# Changing a minibinder against an ArsR family regulator

The target is an ArsR family transcriptional regulator from an unclassified Geomicrobium.

Target sequence: MNPTAVFKALADDTRRQMIEMLRERNHSAGEFAAVFNMSKPSITNHLNILHGANLVYREKKGQYVIYSLNMTLLQEAMLWLQKMSKGDEQ

Starting binder: SEEGEEGEGGLTEEEALEEIVRMYKARFPGISADILRAFIRRNMPEVIKLLAEAAKDPEEYKEMRKAIENFAEMNKERILRFAKRERAKRAQ

Computed backbone of the complex, before any changes:
Amino acid sequence: MNPTAVFKALADDTRRQMIEMLRERNHSAGEFAAVFNMSKPSITNHLNILHGANLVYREKKGQYVIYSLNMTLLQEAMLWLQKMSKGDEQ
Amino acid sequence: SEEGEEGEGGLTEEEALEEIVRMYKARFPGISADILRAFIRRNMPEVIKLLAEAAKDPEEYKEMRKAIENFAEMNKERILRFAKRERAKRAQ
């Protein structure tokens, strides 16, 4: 796990919501753009950040790219982030 | 003070902590720097290390600062609750 890349990737509400969508099924960039009412370039930037942290896989299928979760790394990353988010909270 | 790297070599953890305190103070001007420092030390020691390391590369430093600001917003309610408790304890 690369802590710098993971922290940057998960310190954003949109990217966390994208991860929740990927927990249910794989998605294309176009599907994310429709859900968040964002341009495709903006969505692609978020996906590039997730991919750079190794939190997602991407596979080209014809003329579009399908994204899926790296569940093993995500579980490690969420535990790590959870420790920082839940310190002295009641 | 820490001996070792100066300037280009990154930040010490103490320097990184103070930079995070400055970023948080800008976001939460009604909370004292001392309370913000206590929050960061107690709840975010790993982030201090990440910023100190990121400071070795200007591009990584810029991106890490942005992530830290986003993380502050994510934890806004937690920070506000912590500050309320700390003010009460320190007023005794």

All structures and binding effects here are computed estimates that would need confirming by experiment.

## Along binder helices 3 and 4

Round 1 tries A67K/F82V in binder helix 4. The starting design cannot be placed reliably on the target, so neither old residue has known partners. Under this variant, interaction is predicted to be disfavoured. Its placement is also uncertain, so contacts offer no explanation. The starting design remains the parent, the best design so far, on which each round builds.

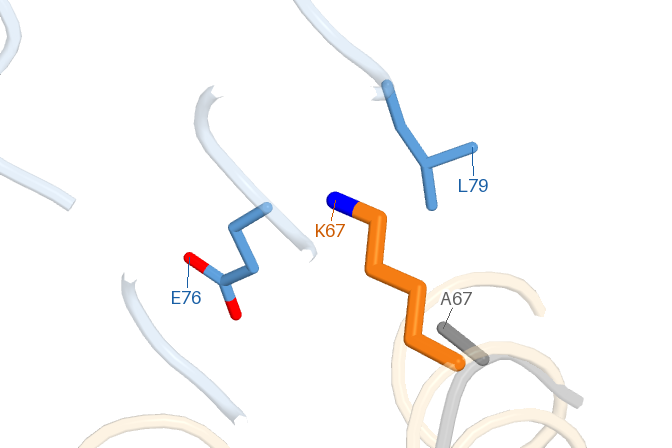
A67K near target E76 and L79, with the old side chain (overlaid on the new pose) gray, the new one orange and target residues blue. Each close-up shows one of several predicted models, with close polar atoms joined by dashes; a bond that most other predictions lack is treated as absent in the text.

Round 2 makes E60D/R81N, also in helix 4 and without known partners. Provided these changes are present, the binder's hold is expected to loosen. No dependable pose emerges to show why, and both are dropped.

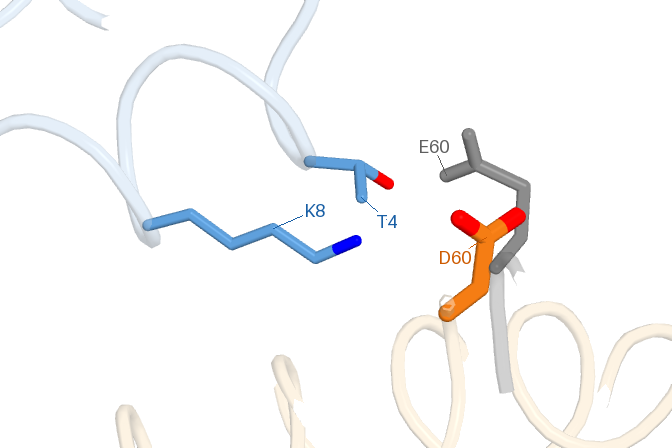
E60D beside target T4 and K8.

Round 3 removes an amide from helix 4 with N70A, the old contacts again unknown. With this change, the modelled binder holds the target less firmly. Its position stays unresolved, and the parent stands.

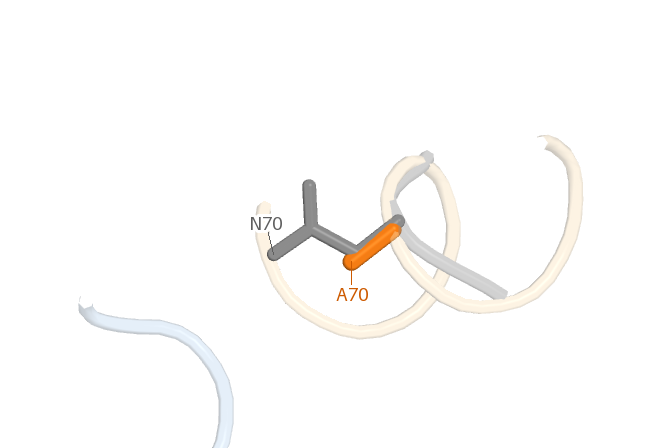
N70A, with no target residue near enough to draw.

Round 4 tries L50F in helix 3, where the leucine has no assignable contacts. Benchmarked against the parent, the variant ranks far higher for predicted binding. The binder now has a defined pose, with F50 lying against target P3, T4, F7 and W80. The broad ring probably covers this largely nonpolar, aromatic patch better than leucine can. This becomes the parent.

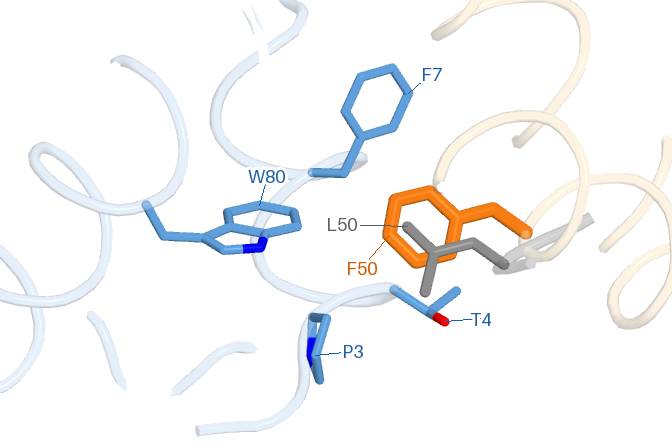
L50F among target P3, T4, F7 and W80.

## An outlying loop and the surface around target F7 and W80

Round 5 concerns E6G, at a binder loop residue with no lasting target contact. The computed consequence is that binding stays about the same. The glycine finds no partner either, which probably explains the indifference. Elsewhere, binder R78 gains contact with target K86, including a hydrogen bond to its backbone, while binder N43 loses one to the backbone of target D88. The change is not kept.

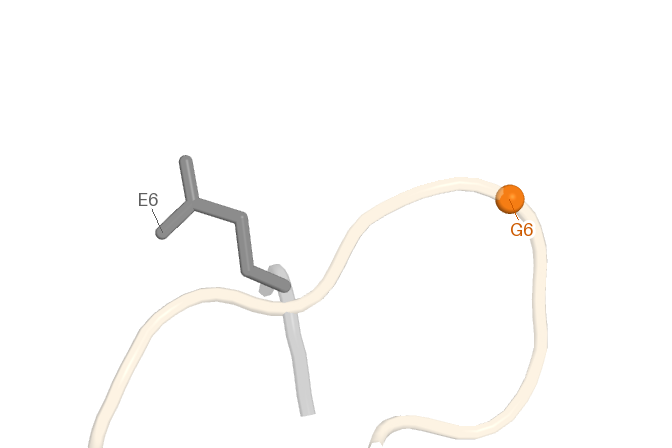
E6G, with no target residue within drawing distance.

Round 6 adds a hydroxyl with A67S, where the alanine rests against target F7 and K8. Under this variant, predicted interaction is strongly disfavoured, and the binder loses its defined placement. A polar group may be costly beside the target's ring in this particular parent, though no contacts confirm that. Alanine stays.

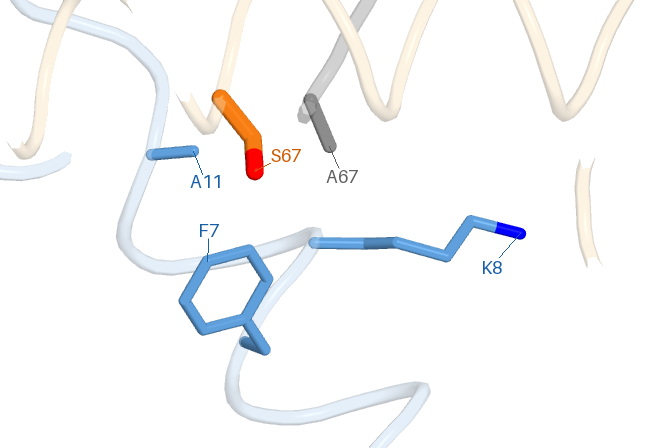
A67S beside target F7, K8 and A11.

Round 7 tries F50I, replacing the ring that touches target P3, T4, F7 and W80. With isoleucine present, the hold is expected to loosen. It reaches only T4 and W80, and binder N43 loses its contacts with target G87 and D88. Since leucine also fares worse than phenylalanine, the site seems to need a ring's reach as well as hydrophobicity. The parent keeps F50.

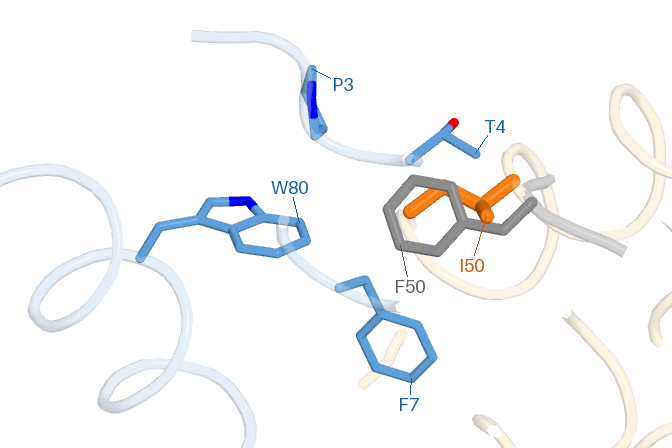
F50I among target P3, T4, F7 and W80.

Round 8 combines E46D/M64L. Binder E46, in helix 3, lies against target W80 and hydrogen-bonds to it, while binder M64, in helix 4, touches target F7. With the pair, the modelled binder holds less firmly. D46 only grazes W80, whereas L64 touches target F7 and K8. Binder R78 gains contact with target K86, and binder N43 again loses its hydrogen bond. Aspartate may be too short to bond to W80, but the two changes cannot be separated here. Neither is kept.

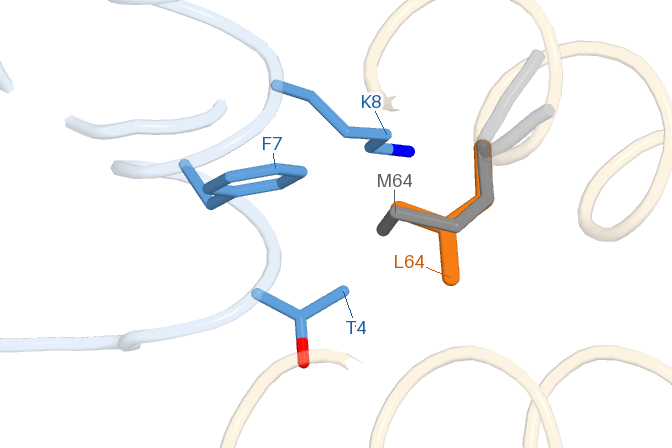
M64L beside target T4, F7 and K8.

## The target's C-terminal stretch, from W80 to E89

Round 9 makes F82S in helix 4, replacing a ring with no consistent target contact. Against the parent, the variant ranks higher for predicted binding. The serine brushes target S85 and K86, and binder M64 gains target K8. A small polar residue may suit this polar edge better than an idle ring. Binder N43 loses its bond to target D88 here too, so that bond appears dispensable. F82S is carried forward.

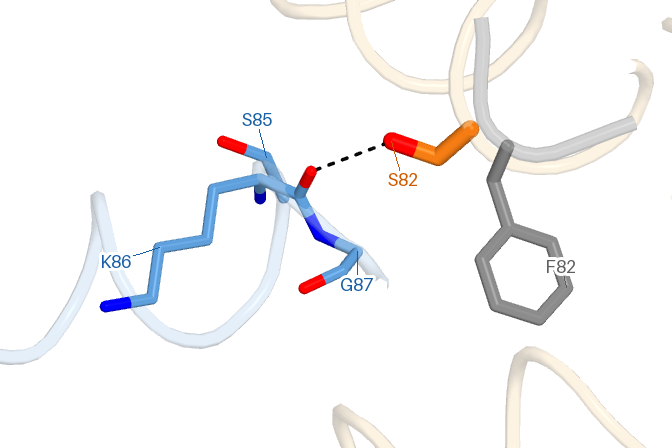
F82S near target S85, K86 and G87.

Round 10 reverses a charge in helix 4 with R78E. The arginine touches target S85 and K86 and hydrogen-bonds to S85. The predicted consequence is that binding improves. Glutamate keeps both neighbours but loses the hydrogen bond and sits near the similarly charged target E89. Attraction to the positive K86 might compensate, but the contacts do not really explain the gain. R78E joins the parent.

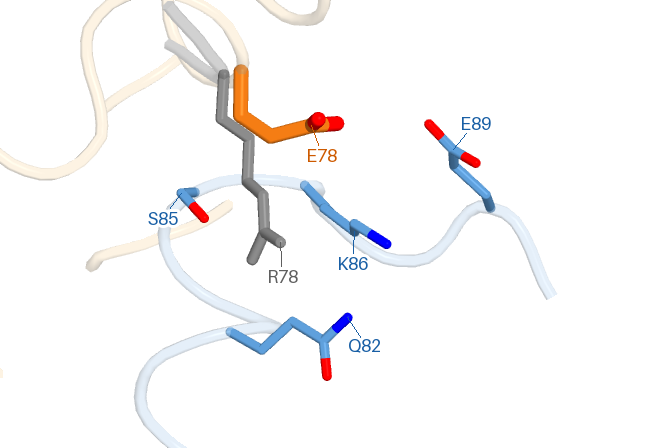
R78E among target Q82, S85, K86 and E89.

Round 11 shortens two acidic side chains with E46D/E63D. Binder E46 bonds to target W80, while binder E63, in helix 4, only skims target K8. Under this variant, interaction is predicted to be heavily disfavoured, and no trustworthy pose remains. Suspicion falls on E46D, shared with round 8, although neither round isolates it. Both changes are discarded.

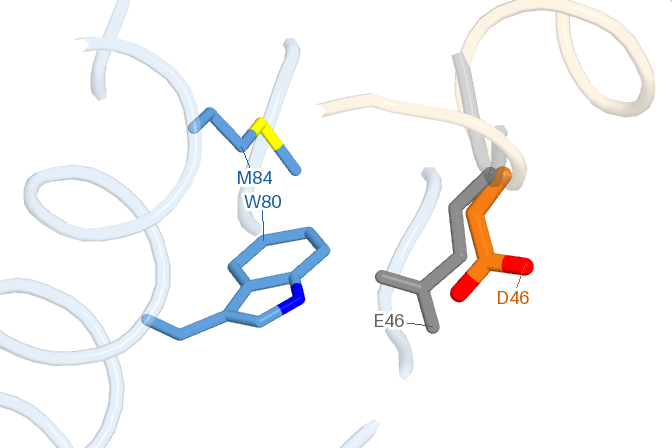
E46D, overlaid on the parent's pose, beside target W80 and M84.

Round 12 tries E78F, where the glutamate touches target S85 and K86 close to E89. Provided phenylalanine is present, the hold is expected to loosen sharply. The ring touches target S85, K86 and G87, and binder N75 gains a hydrogen bond to S85. However, binder I79 loses S85, and binder S82 loses the hydrogen bonds it makes in the parent to the backbone of S85 and K86. The bulky ring probably displaces its neighbours, costing more than it adds. E78 stays.

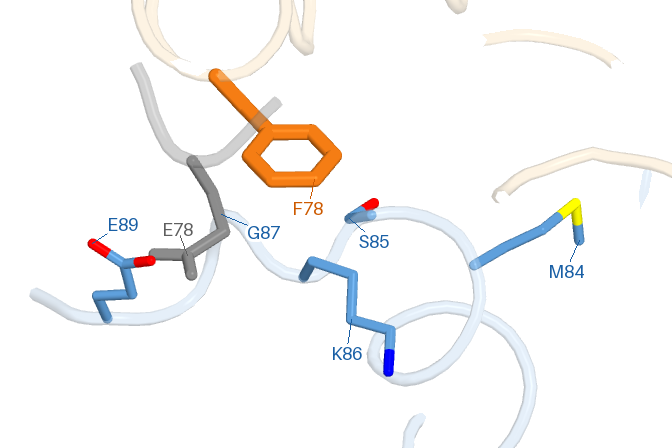
E78F among target M84, S85, K86, G87 and E89.

## Around target A11 and the aromatic patch

Round 13 makes M74Q in helix 4, where methionine lies against target A11 and R16. With glutamine, the modelled binder holds far less firmly and has no settled position. An amide of similar length is probably a poor substitute for methionine's nonpolar packing. The parent is unchanged.

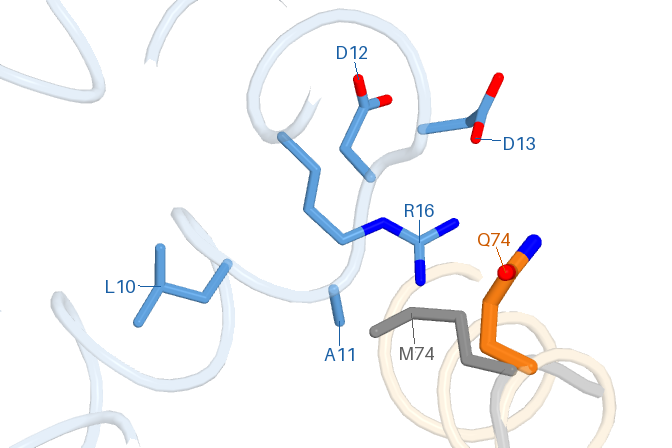
M74Q, overlaid on the parent's pose, near target L10, A11, D12, D13 and R16.

Round 14 pairs E63D/A67S. The glutamate lightly touches target K8, and the alanine sits against target F7 and K8. Benchmarked against the parent, the variant ranks higher for computed binding. Both new residues keep those contacts, and binder M44 now meets target M84. The pair is carried forward.

A67S alone fares far worse in round 6, so serine cannot simply be unsuitable here. Its effect may depend on E63D, or on the F82S and R78E acquired since, perhaps through a small shift in how the binder sits. Neither change can take the credit alone.

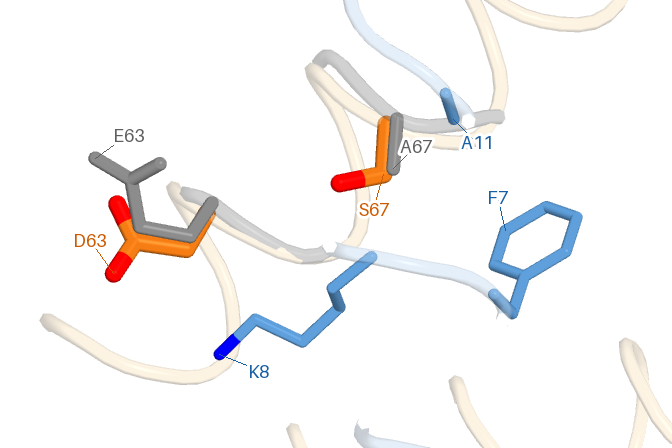
E63D/A67S beside target F7, K8 and A11.

Round 15 examines N70Y, where the asparagine hydrogen-bonds to the backbone of target A11. The predicted consequence is that binding worsens greatly, leaving the pose uncertain. Tyrosine is probably too large to reproduce that bond. Alanine, tried in round 3 before there is a defined pose, cannot supply it either. N70 stays.

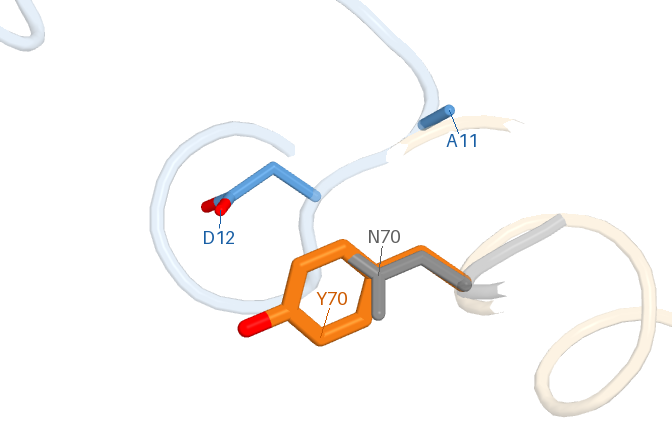
N70Y, overlaid on the parent's pose, near target A11 and D12.

Round 16 tries E46F, replacing the glutamate that touches and bonds to target W80. Under this variant, computed interaction is strongly disfavoured, and the binder cannot be placed with confidence. Phenylalanine cannot take over the hydrogen bond from tryptophan's ring NH. Together with the aspartate variants, this suggests a need for both an acceptor and enough length. E46 is retained.

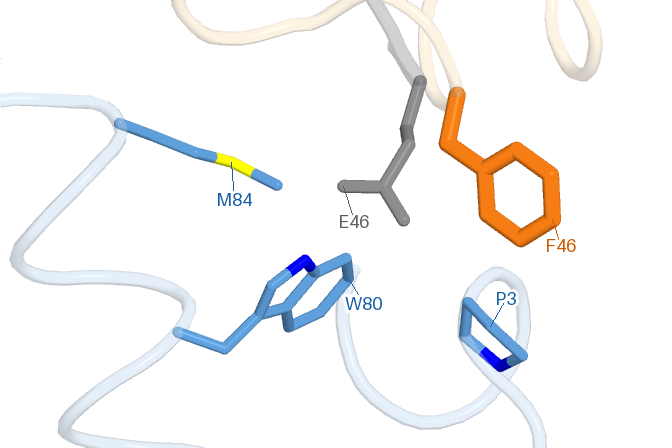
E46F, overlaid on the parent's pose, near target P3, W80 and M84.

Round 17 makes I68Y in helix 4, where isoleucine rests on target F7. With tyrosine present, the hold is expected to loosen greatly. There is no reliable pose to inspect, but the larger, polar-tipped ring may crowd the packing around F7. The change is dropped.

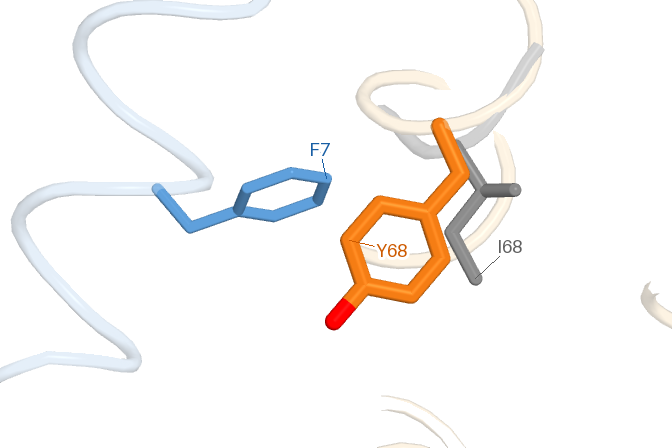
I68Y, overlaid on the parent's pose, beside target F7.

## The whole interface

The best design carries L50F/E63D/A67S/R78E/F82S. It ranks far above the start for predicted binding, and its interface is modelled with confidence.

Final binder: SEEGEEGEGGLTEEEALEEIVRMYKARFPGISADILRAFIRRNMPEVIKFLAEAAKDPEEYKDMRKSIENFAEMNKEEILRSAKRERAKRAQ

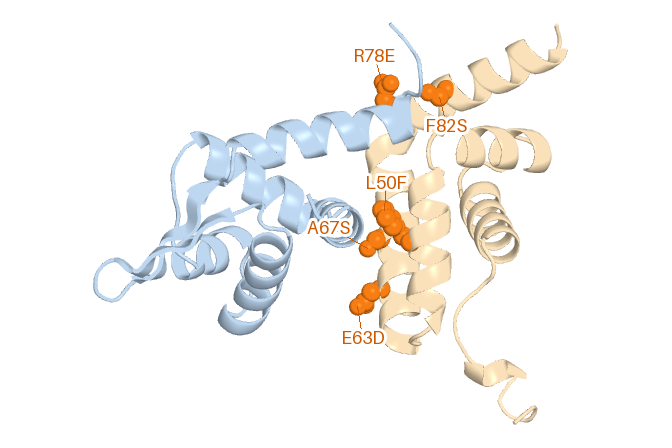
The final complex, with the target pale blue, the binder pale orange and side chains that differ from the start as orange spheres.

The predictions favour a binder that covers target F7, W80 and M84 with well-fitted nonpolar side chains. Phenylalanine at binder position 50 has the clearest support, with isoleucine preferred to tyrosine at 68. Binder M44, V47, M64 and F71 complete this surface, though none is tested alone. Position 67 takes a small residue, with the choice of alanine or serine depending on the surrounding sequence.

Around that core, they favour glutamate at binder 46 to reach target W80, asparagine at 70 for the backbone of target A11, and methionine at 74 against target A11, D12 and R16. Beside target S85 and K86, they prefer the polar binder residues E78 and S82, while the untested binder R85 forms a salt bridge with target E89.

They argue against replacing the ring at binder 50 with an aliphatic side chain, putting an amide at 74, placing aromatic bulk at 46, 68, 70, 78 or 82 and, less certainly, shortening the glutamate at 46.